The starting design is a 64-residue minibinder against a cytosolic fatty-acid binding protein domain from Cyclophyllidea. Its first helix rests on target loops, its other two cover the target's helical region, and its tail pairs with target strands.

Target sequence: MDGFLGTWKMVSSEGFDQVMIRLGVDYLTRKTGNAIKPVIKIERHPDLPDTFTLQTINTFRSTLVQFKLGEPFLETTVDGRKVKTVITLEKSEHGGSWILRQCQVGDKVADIERRLVGSNEMHVVRSQ

Starting binder: SYEALYDDPVGAALANPLELYVKKYKMSDEEREAFMERAAEVFEEEQRKAGGKGAPSVTLRRRQ

Predicted complex (target, then binder):
């Protein structure tokens, strides 16, 4: 967990071009919108043992969850859905890098993978 | 709903520029909602088609 603790700000994105093309959104509008950059804060709980907080901070909406690794909890999403969430710490088989994985199970399953790249970068991918 | 995009930084990276697009074209509330719902659908389809390697992703840098 120590490698994930701190405040993280988005600096780049990849793989959005096909989404934007299908929506008819021009490249310049996409680049201008990236000036509004998401932030993640991952912290150890000051009082509770083995407990962490994960905040996703966006201009218009923010979320906060409190968790213990490997322990299921009920999460309320931004749109009000109740999902059963487990956050785990994994070691990548390809490079030995650490992954913080968040699996949300509701009507659909969402998986958010947060991978450390060196000491100062985090790569985030969402899948279903 | 499309608001689920804001649950994580990957979804937010899509939603932020789309809010500017909506404003640029002065969409009505109804048009905006329909457009944002369509955007969420397309995003999910492209994630599924990519299967991981080409899926939308973001890189964050440690502050301080």
């Amino acid at each position: 967990m120590d490698g994930f603790l701190g405040t993280w700000k988005m600096v780049s994105s990849e793989g959005f071009d096909q989404v934007m093309i299908r929506l008819g959104v021009d490249y310049l509008t996409r680049k201008t919108g990236n000036a509004i950059k998401p932030v993640i804060k991952i912290e150890r709980h000051p009082d509770l043992p083995d407990t962490f907080t994960l905040q996703t901070i966006n201009t218009f909406r923010s979320t906060l969850v409190q968790f213990k690794l490997g322990e299921p909890f009920l999460e309320t999403t931004v749109d009000g859905r109740k999902v059963k969430t487990v956050i785990t710490l994994e070691k990548s088989e390809h490079g030995g890098s650490w992954i913080l994985r968040q699996c949300q199970v509701g009507d659909k399953v969402a998986d958010i993978e947060r991978r450390l790249v060196g000491s100062n970068e985090m790569h985030v991918v969402r899948s279903q | 709903s499309y608001e689920a995009l804001y649950d994580d930084p990957v979804g937010a990276a899509l939603a932020n520029p789309l809010e500017l697009y909506v404003k640029k074209y002065k969409m009505s509330d109804e048009e905006r909602e329909a457009f944002m719902e369509r955007a969420a659908e397309v995003f999910e389809e492209e994630q599924r088609k990519a299967g991981g390697k080409g899926a939308p992703s973001v890189t964050l840098r440690r502050r301080q």

All structures and binding outcomes here come from computation, not measurement. Each step makes one or more swaps in the template, meaning the best binder so far.

Step 1 combines L18I and L60G. Binder Leu18 touches target Met20 and Leu23, while Leu60, on the tail strand, sits among target Trp8, Met10, Ile40 and Val124. In predicted binding, the pair is neither a gain nor a loss, so the template stays. Ile18 keeps only target Leu23, and Gly60 only the backbone hydrogen bond to target Met122. The contacts don't explain why losing so much packing is tolerated.

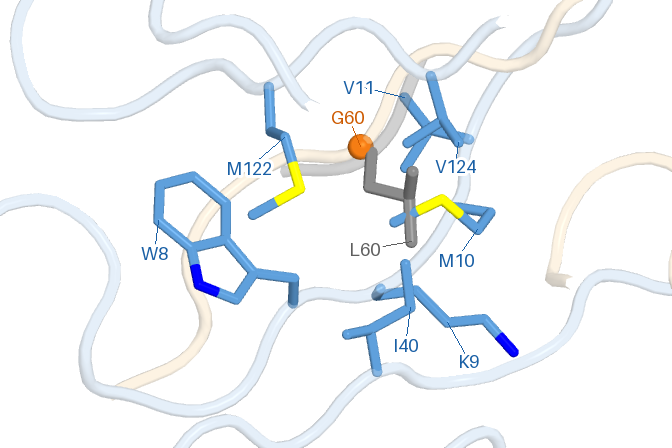
L60G beside target Trp8, Met10, Ile40 and Val124, with the old side chain gray, the new residue orange and the target blue. Throughout, dashed lines are the polar contacts of just the one model drawn; the text follows the consensus of the predictions, so the two can differ.

Step 2 tries V10I, L18M and V42I. Binder Val10 lies against target Phe16 and Val124 through Arg126, and Leu18 and Val42 both meet target Leu23. These swaps are predicted to disfavor binding. Each position keeps its partners and Met18 adds target Val25, but binder Gln47 loses its hydrogen bond to the target's Arg126 backbone. The altered shapes may nudge neighbors out of place.

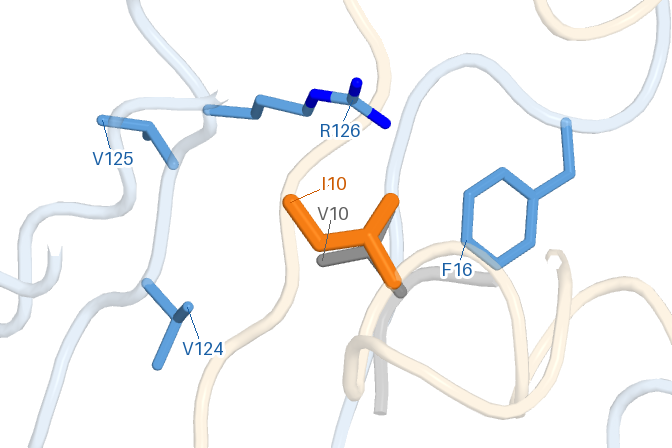
V10I beside target Phe16, Val124, Val125 and Arg126.

Step 3 is E46Y, in the third helix, where the glutamate touches target Val19 and forms a salt bridge with target Arg22. It likely wins on predicted binding and becomes the template. Tyr46 lies across target Gln18, Val19 and Arg22, suggesting that a broad ring covering this helix is worth more than the charge pair.

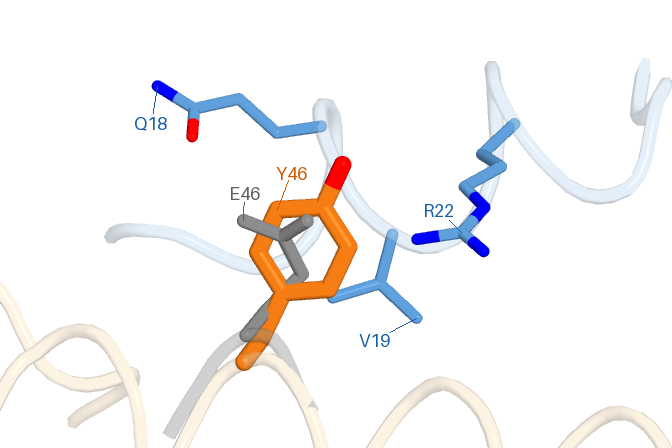
E46Y beside target Gln18, Val19 and Arg22.

Step 4 makes E3L, Y46L and Q47M. Binder Glu3 pairs with target Arg61, Tyr46 covers the patch just described, and Gln47 hydrogen-bonds to the target's Arg126 backbone. Computed affinity declines sharply from the template. Leu3 and Met47 offer packing without those polar bonds, and Leu46 no longer reaches target Arg22. Any of these losses could contribute.

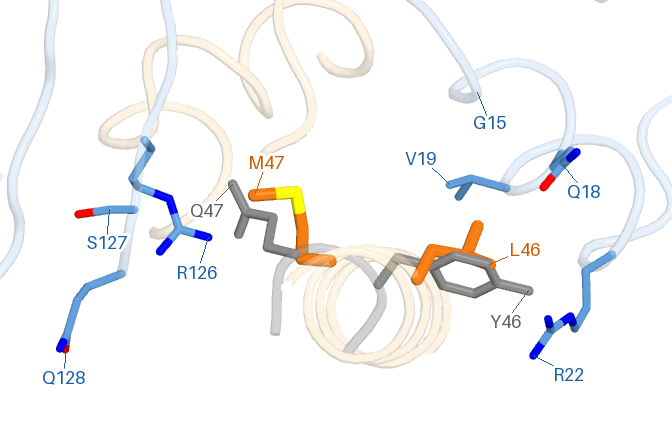
Y46L and Q47M beside target Gln18, Val19, Arg22 and Arg126.

Step 5 is L60V alone, at the leucine nestled among target Trp8, Met10, Ile40 and Val124. The predicted outcome is a loss of affinity. Val60 gives up target Val124 and packs against target Met122. Shorter reach is not a sufficient explanation, since glycine is tolerated here alongside L18I.

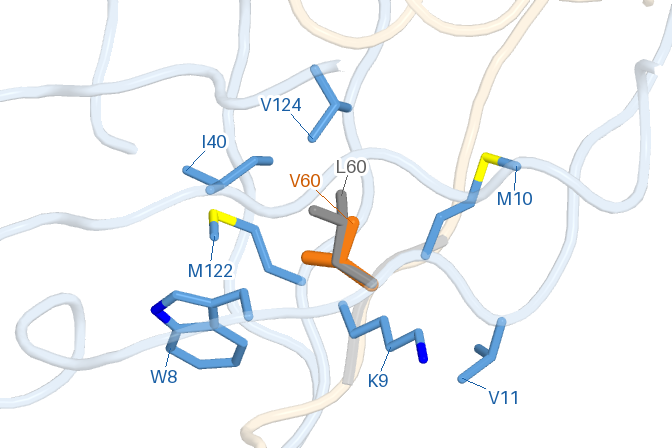
L60V beside target Trp8, Ile40, Met122 and Val124.

Step 6 pairs D7N with P17I. Binder Asp7 forms a salt bridge with target Arg81 but sits near the negative target Asp79, and Pro17, in the second helix, touches target Met20 and Gly33. In modelled binding this is an improvement, and both swaps carry forward. Asn7 trades the salt bridge for a hydrogen bond to target Asp79, while Ile17 meets target Phe16, Met20 and Ala35. Less repulsion or fuller hydrophobic packing could be responsible.

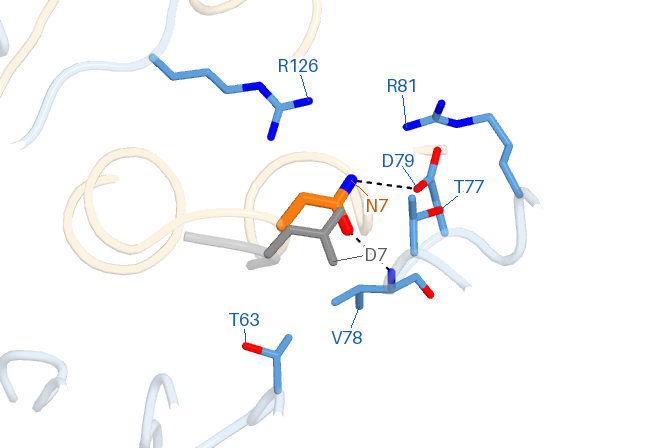
D7N beside target Val78, Asp79 and Arg81.

Step 7 makes L14D and L18N. The two leucines face target Phe16, Val19, Met20 and Leu23 from the second helix. The swaps are expected to strongly disfavor binding. Asp14 retains only target Phe16 and Asn18 only target Met20. Polar groups probably pay to shed water here, with little on this oily surface to bond to in return.

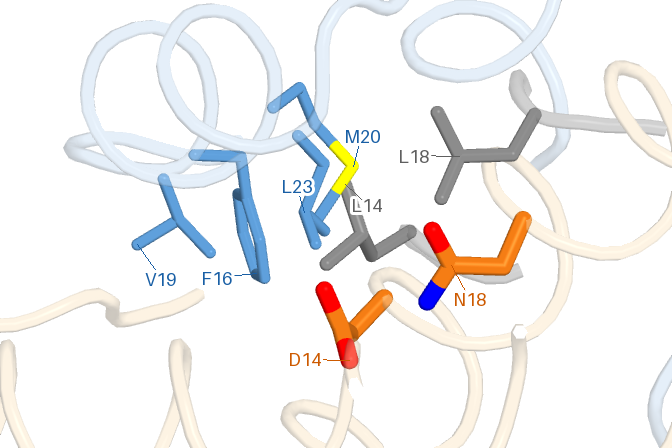
L14D and L18N beside target Phe16, Val19, Met20 and Leu23.

Step 8 tries D8S, Q47F and R62K. Binder Asp8 pairs with target Arg126, Gln47 hydrogen-bonds to target Gln128, and Arg62 bonds to the backbone of target Gly3, Leu5 and Ser119. Against the template, the set likely loses heavily on predicted binding. Ser8 drops the salt bridge, Phe47 packs without its hydrogen bond, and Lys62 misses target Ser119. Lysine keeps the charge but probably cannot span as many acceptors as arginine.

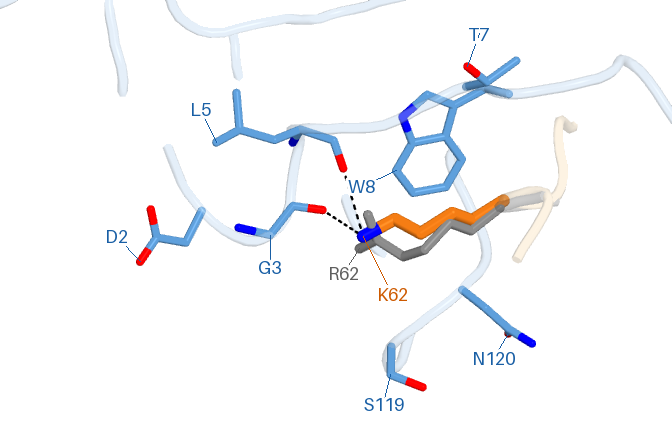
R62K beside target Gly3, Leu5, Trp8 and Ser119.

Step 9 brings E3Q, F43M and R63K. Binder Glu3 pairs with target Arg61, Phe43 has no consistent partner, and Arg63 lies on target Thr7 near the positive target Lys9. Computed affinity improves, and all three swaps join the template. Gln3 hydrogen-bonds to target Arg61, Met43 reaches target Val19, and Lys63 keeps its backbone pairing while clearing target Lys9. New packing and eased repulsion are both plausible causes.

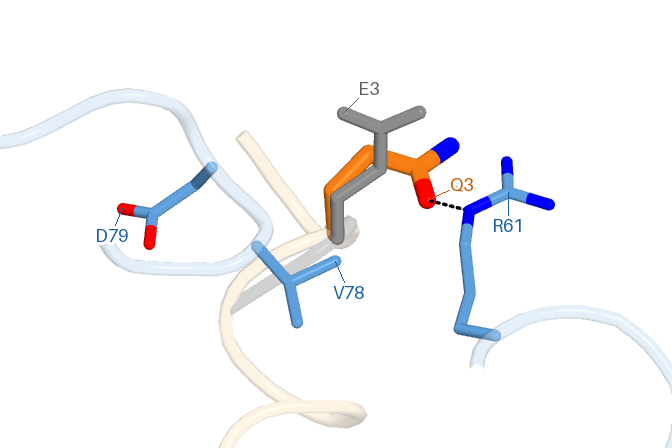
E3Q beside target Arg61, Val78 and Asp79.

Step 10 restores three starting residues with Q3E, N7D and K63R. Binder Gln3, Asn7 and Lys63 currently bond to target Arg61, Asp79 and Thr7, respectively. The prediction is essentially no change in affinity, and the template stays. Salt bridges to target Arg61 and Arg81 return, as does the like charge near target Asp79. The tie hints that Ile17 and Met43 account for much of the gains in steps 6 and 9, although the reversions could offset each other.

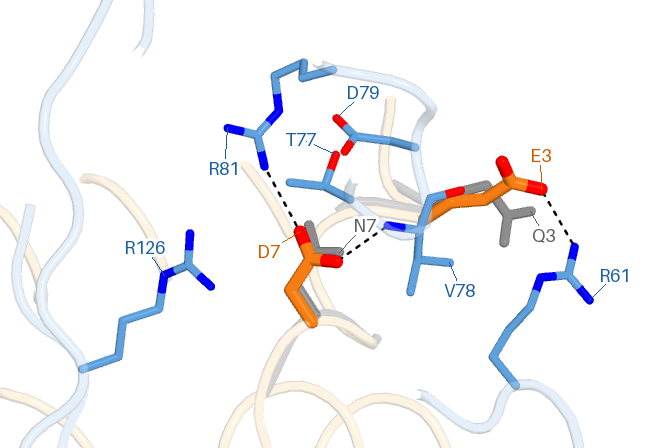
N7D and Q3E beside target Arg61, Asp79 and Arg81.

Step 11 is N16P, at a second-helix asparagine that hydrogen-bonds to target Asn58 and the target's Ile36 backbone. For predicted binding, it is a setback. Pro16 touches target Ile36, Asn58 and Phe60 but makes neither bond. Proline cannot donate a hydrogen bond and may also strain the helix.

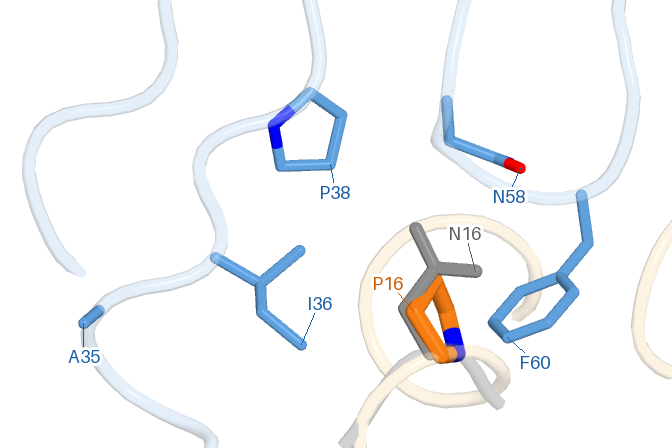
N16P beside target Ile36, Asn58 and Phe60.

Step 12 makes A13V, R38H and R61E. Binder Ala13 fits against target Met10, Phe16 and Pro38, and Arg38 lies on target Leu23. The binder's own Arg61 forms a salt bridge with target Glu121. Together the swaps are predicted to strongly disfavor binding. Val13 keeps the same partners, His38 only grazes target Leu23, and Glu61 sets a negative charge beside target Glu121. That reversal is a natural suspect, but crowding by valine could also matter.

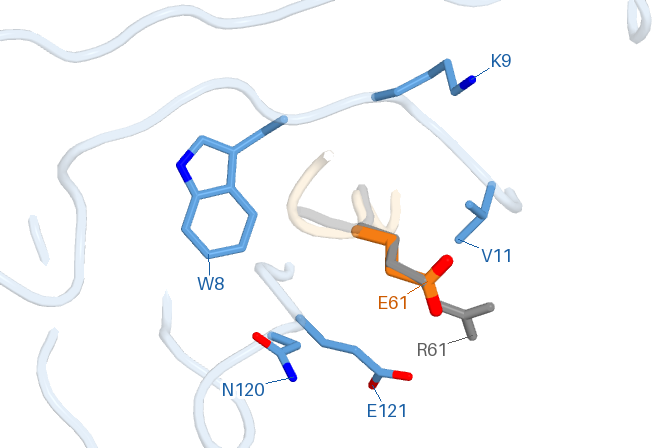
R61E beside target Lys9, Val11 and Glu121.

Step 13 combines Y21L and R62V. Binder Tyr21 hydrogen-bonds to the backbone of target Gly24, and Arg62 to that of target Gly3, Leu5 and Ser119. The pair likely loses on modelled binding. Leu21 still touches target Val25 and Thr29, and Val62 target Trp8 and Asn120, but the side-chain hydrogen bonds vanish and the binder shifts position. Those bonds may help hold it in register.

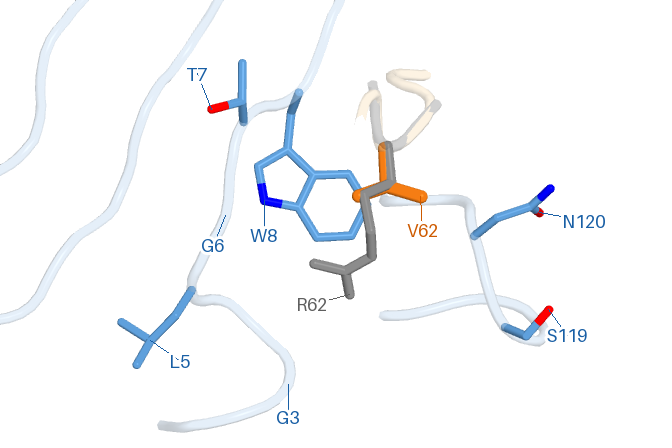
R62V beside target Gly3, Leu5, Trp8 and Asn120.

Step 14 tries Y6E, N16D and R62H. Binder Tyr6 rests on target Arg61 and Val78, Asn16 bonds to target Ile36 and Asn58, and Arg62 holds the same backbone site as before. Expected affinity falls far below the template. Glu6 merely brushes target Gln104, Asp16 bonds to the target's Thr59 backbone instead, and the His62 side chain bonds only to target Leu5. The damage may be spread across all three sites.

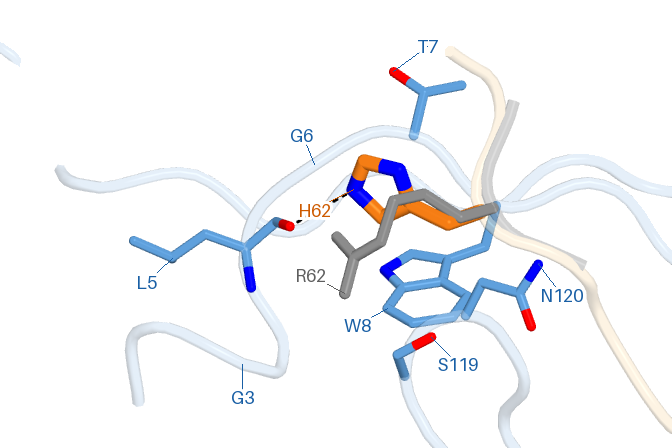
R62H beside target Gly3, Leu5, Trp8 and Ser119.

Step 15 brings A39K, R61G and K63D. Binder Ala39 touches target Leu23, binder Arg61 meets target Val11 and Glu121, and Lys63 lies along target Thr7. The predicted result is a large loss of affinity. Lys39 still meets target Leu23, Asp63 adds target Trp8 and Lys9, and Gly61 keeps only its backbone pairing. As in step 12, the salt bridge to target Glu121 goes, though placing lysine against a leucine may also cost.

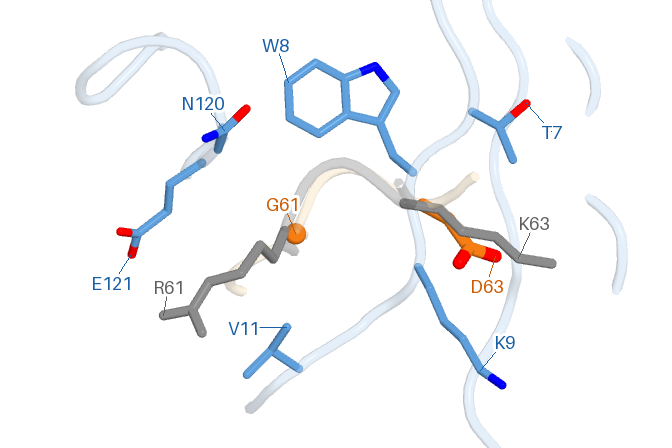
R61G and K63D beside target Thr7, Lys9, Val11 and Glu121.

Step 16 makes A12P, L20D and R38F. Binder Ala12 skims target Pro38 and Asn58, Leu20 covers the target loop from Gly33 to Ala35, and Arg38 touches target Leu23. In computed binding, this is a long way backward. Pro12 settles against target Asn58 and Phe38 against target Leu23, while Asp20 hardly reaches the loop. Lost loop coverage and a new proline in the helix are both possible reasons.

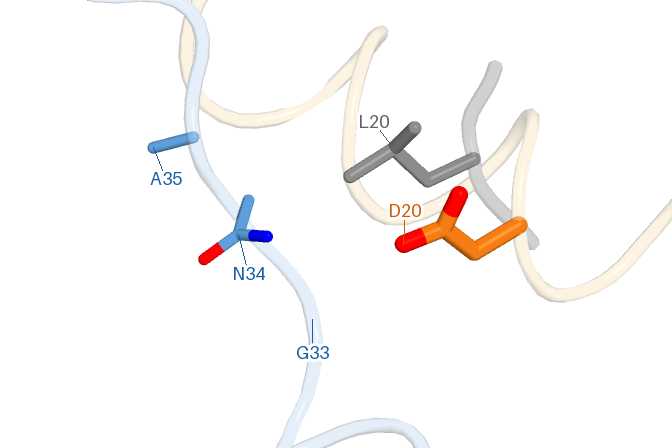
L20D beside target Gly33, Asn34 and Ala35.

Step 17 pairs N7L with F35I. Binder Asn7 hydrogen-bonds to target Asp79 and the target's Val78 backbone, and Phe35 leans on target Leu23. The swaps are predicted to work against binding. Leu7 moves over to target Glu75 and Gln104, and Ile35 has little contact with target Leu23. Both asparagine and aspartate hold the target's Val78 backbone, so position 7 probably benefits from a polar group.

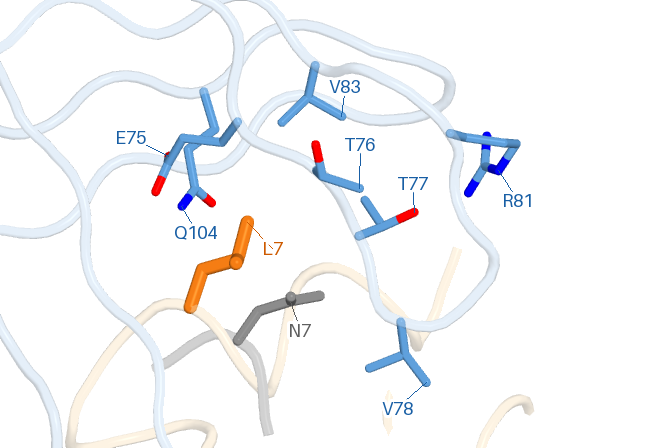
N7L beside target Glu75, Val78 and Gln104.

Step 18 tries A4S, P9A and V42E. Binder Ala4 touches target Asp79, Pro9 sits on target Ile40, Thr56 and Val124, and Val42 meets target Val19 and Arg22. The set likely loses to the template on predicted binding. Ser4 bonds to target Arg126 and Glu42 pairs with target Arg22, but Ala9 keeps only target Ile40. The new polar contacts apparently fail to repay lost packing and rearranged first-helix contacts.

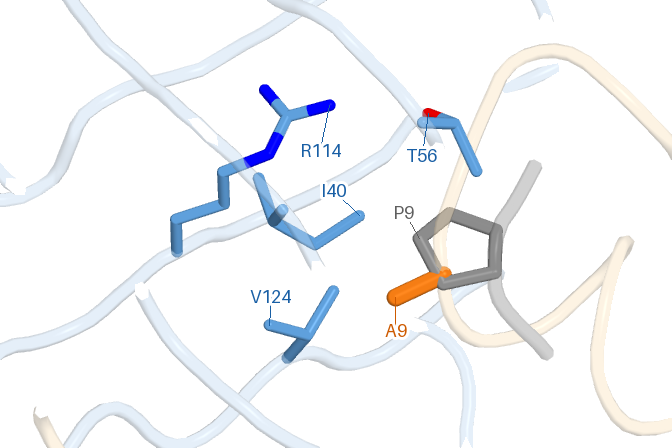
P9A beside target Ile40, Thr56 and Val124.

Step 19 combines A12E and I17P. Binder Ala12 lightly contacts target Pro38 and Asn58, while Ile17 lies against target Phe16 and Ala35. Modelled affinity declines steeply. Glu12 touches target Thr56 and bonds to target Asn58, and Pro17 returns to target Met20 and Gly33. This fits a useful role for Ile17, although tucking a charge in at position 12 could also be costly.

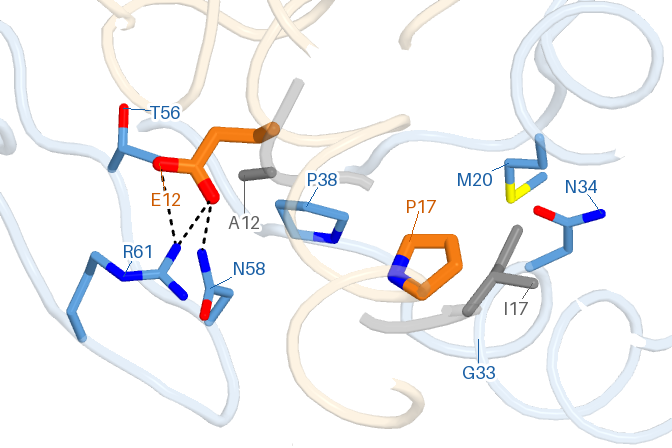
I17P and A12E beside target Met20, Gly33, Thr56 and Asn58.

The best design overall is the template from step 9, carrying E3Q, D7N, P17I, F43M, E46Y and R63K. It is predicted to bind far better than the start, with a confidently modelled interface.

Final binder: SYQALYNDPVGAALANILELYVKKYKMSDEEREAFMERAAEVMEEYQRKAGGKGAPSVTLRRKQ

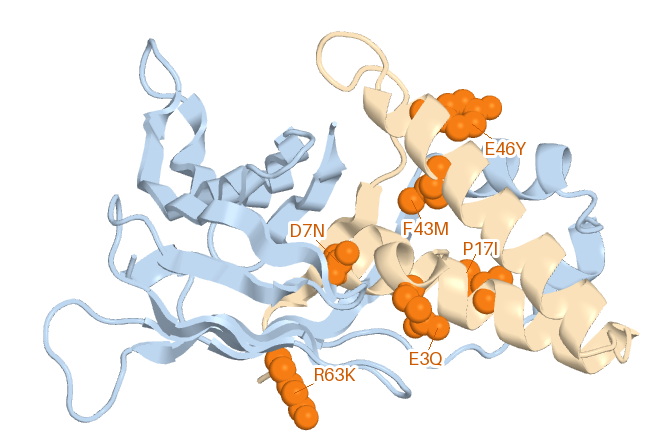
The whole final complex, with the target pale blue, the binder pale orange and side chains that differ from the start as orange spheres.

For this target, the predictions favor hydrophobic coverage of its Phe16, Val19, Met20 and Leu23, supplied by binder Leu14, Ile17, Leu18 and Met43. Binder Tyr46 extends that coverage and is the one gain isolated by a single swap. Binder Pro9 and Leu20 appear to add useful packing on the target's sheet and loop.

Around that core, they favor specific polar partners: a hydrogen-bonding asparagine at binder position 16, polar residues at 3 and 7 (amides and acids do about equally well), and Asp8 facing target Arg126. On the binder's strand, they favor Arg61 opposite target Glu121, Arg62 reaching the target backbone, and leucine over valine at 60. They argue against polar residues at binder positions 14, 18 and 20, proline at 16, and replacing either strand arginine, though most of that evidence comes from swaps made together.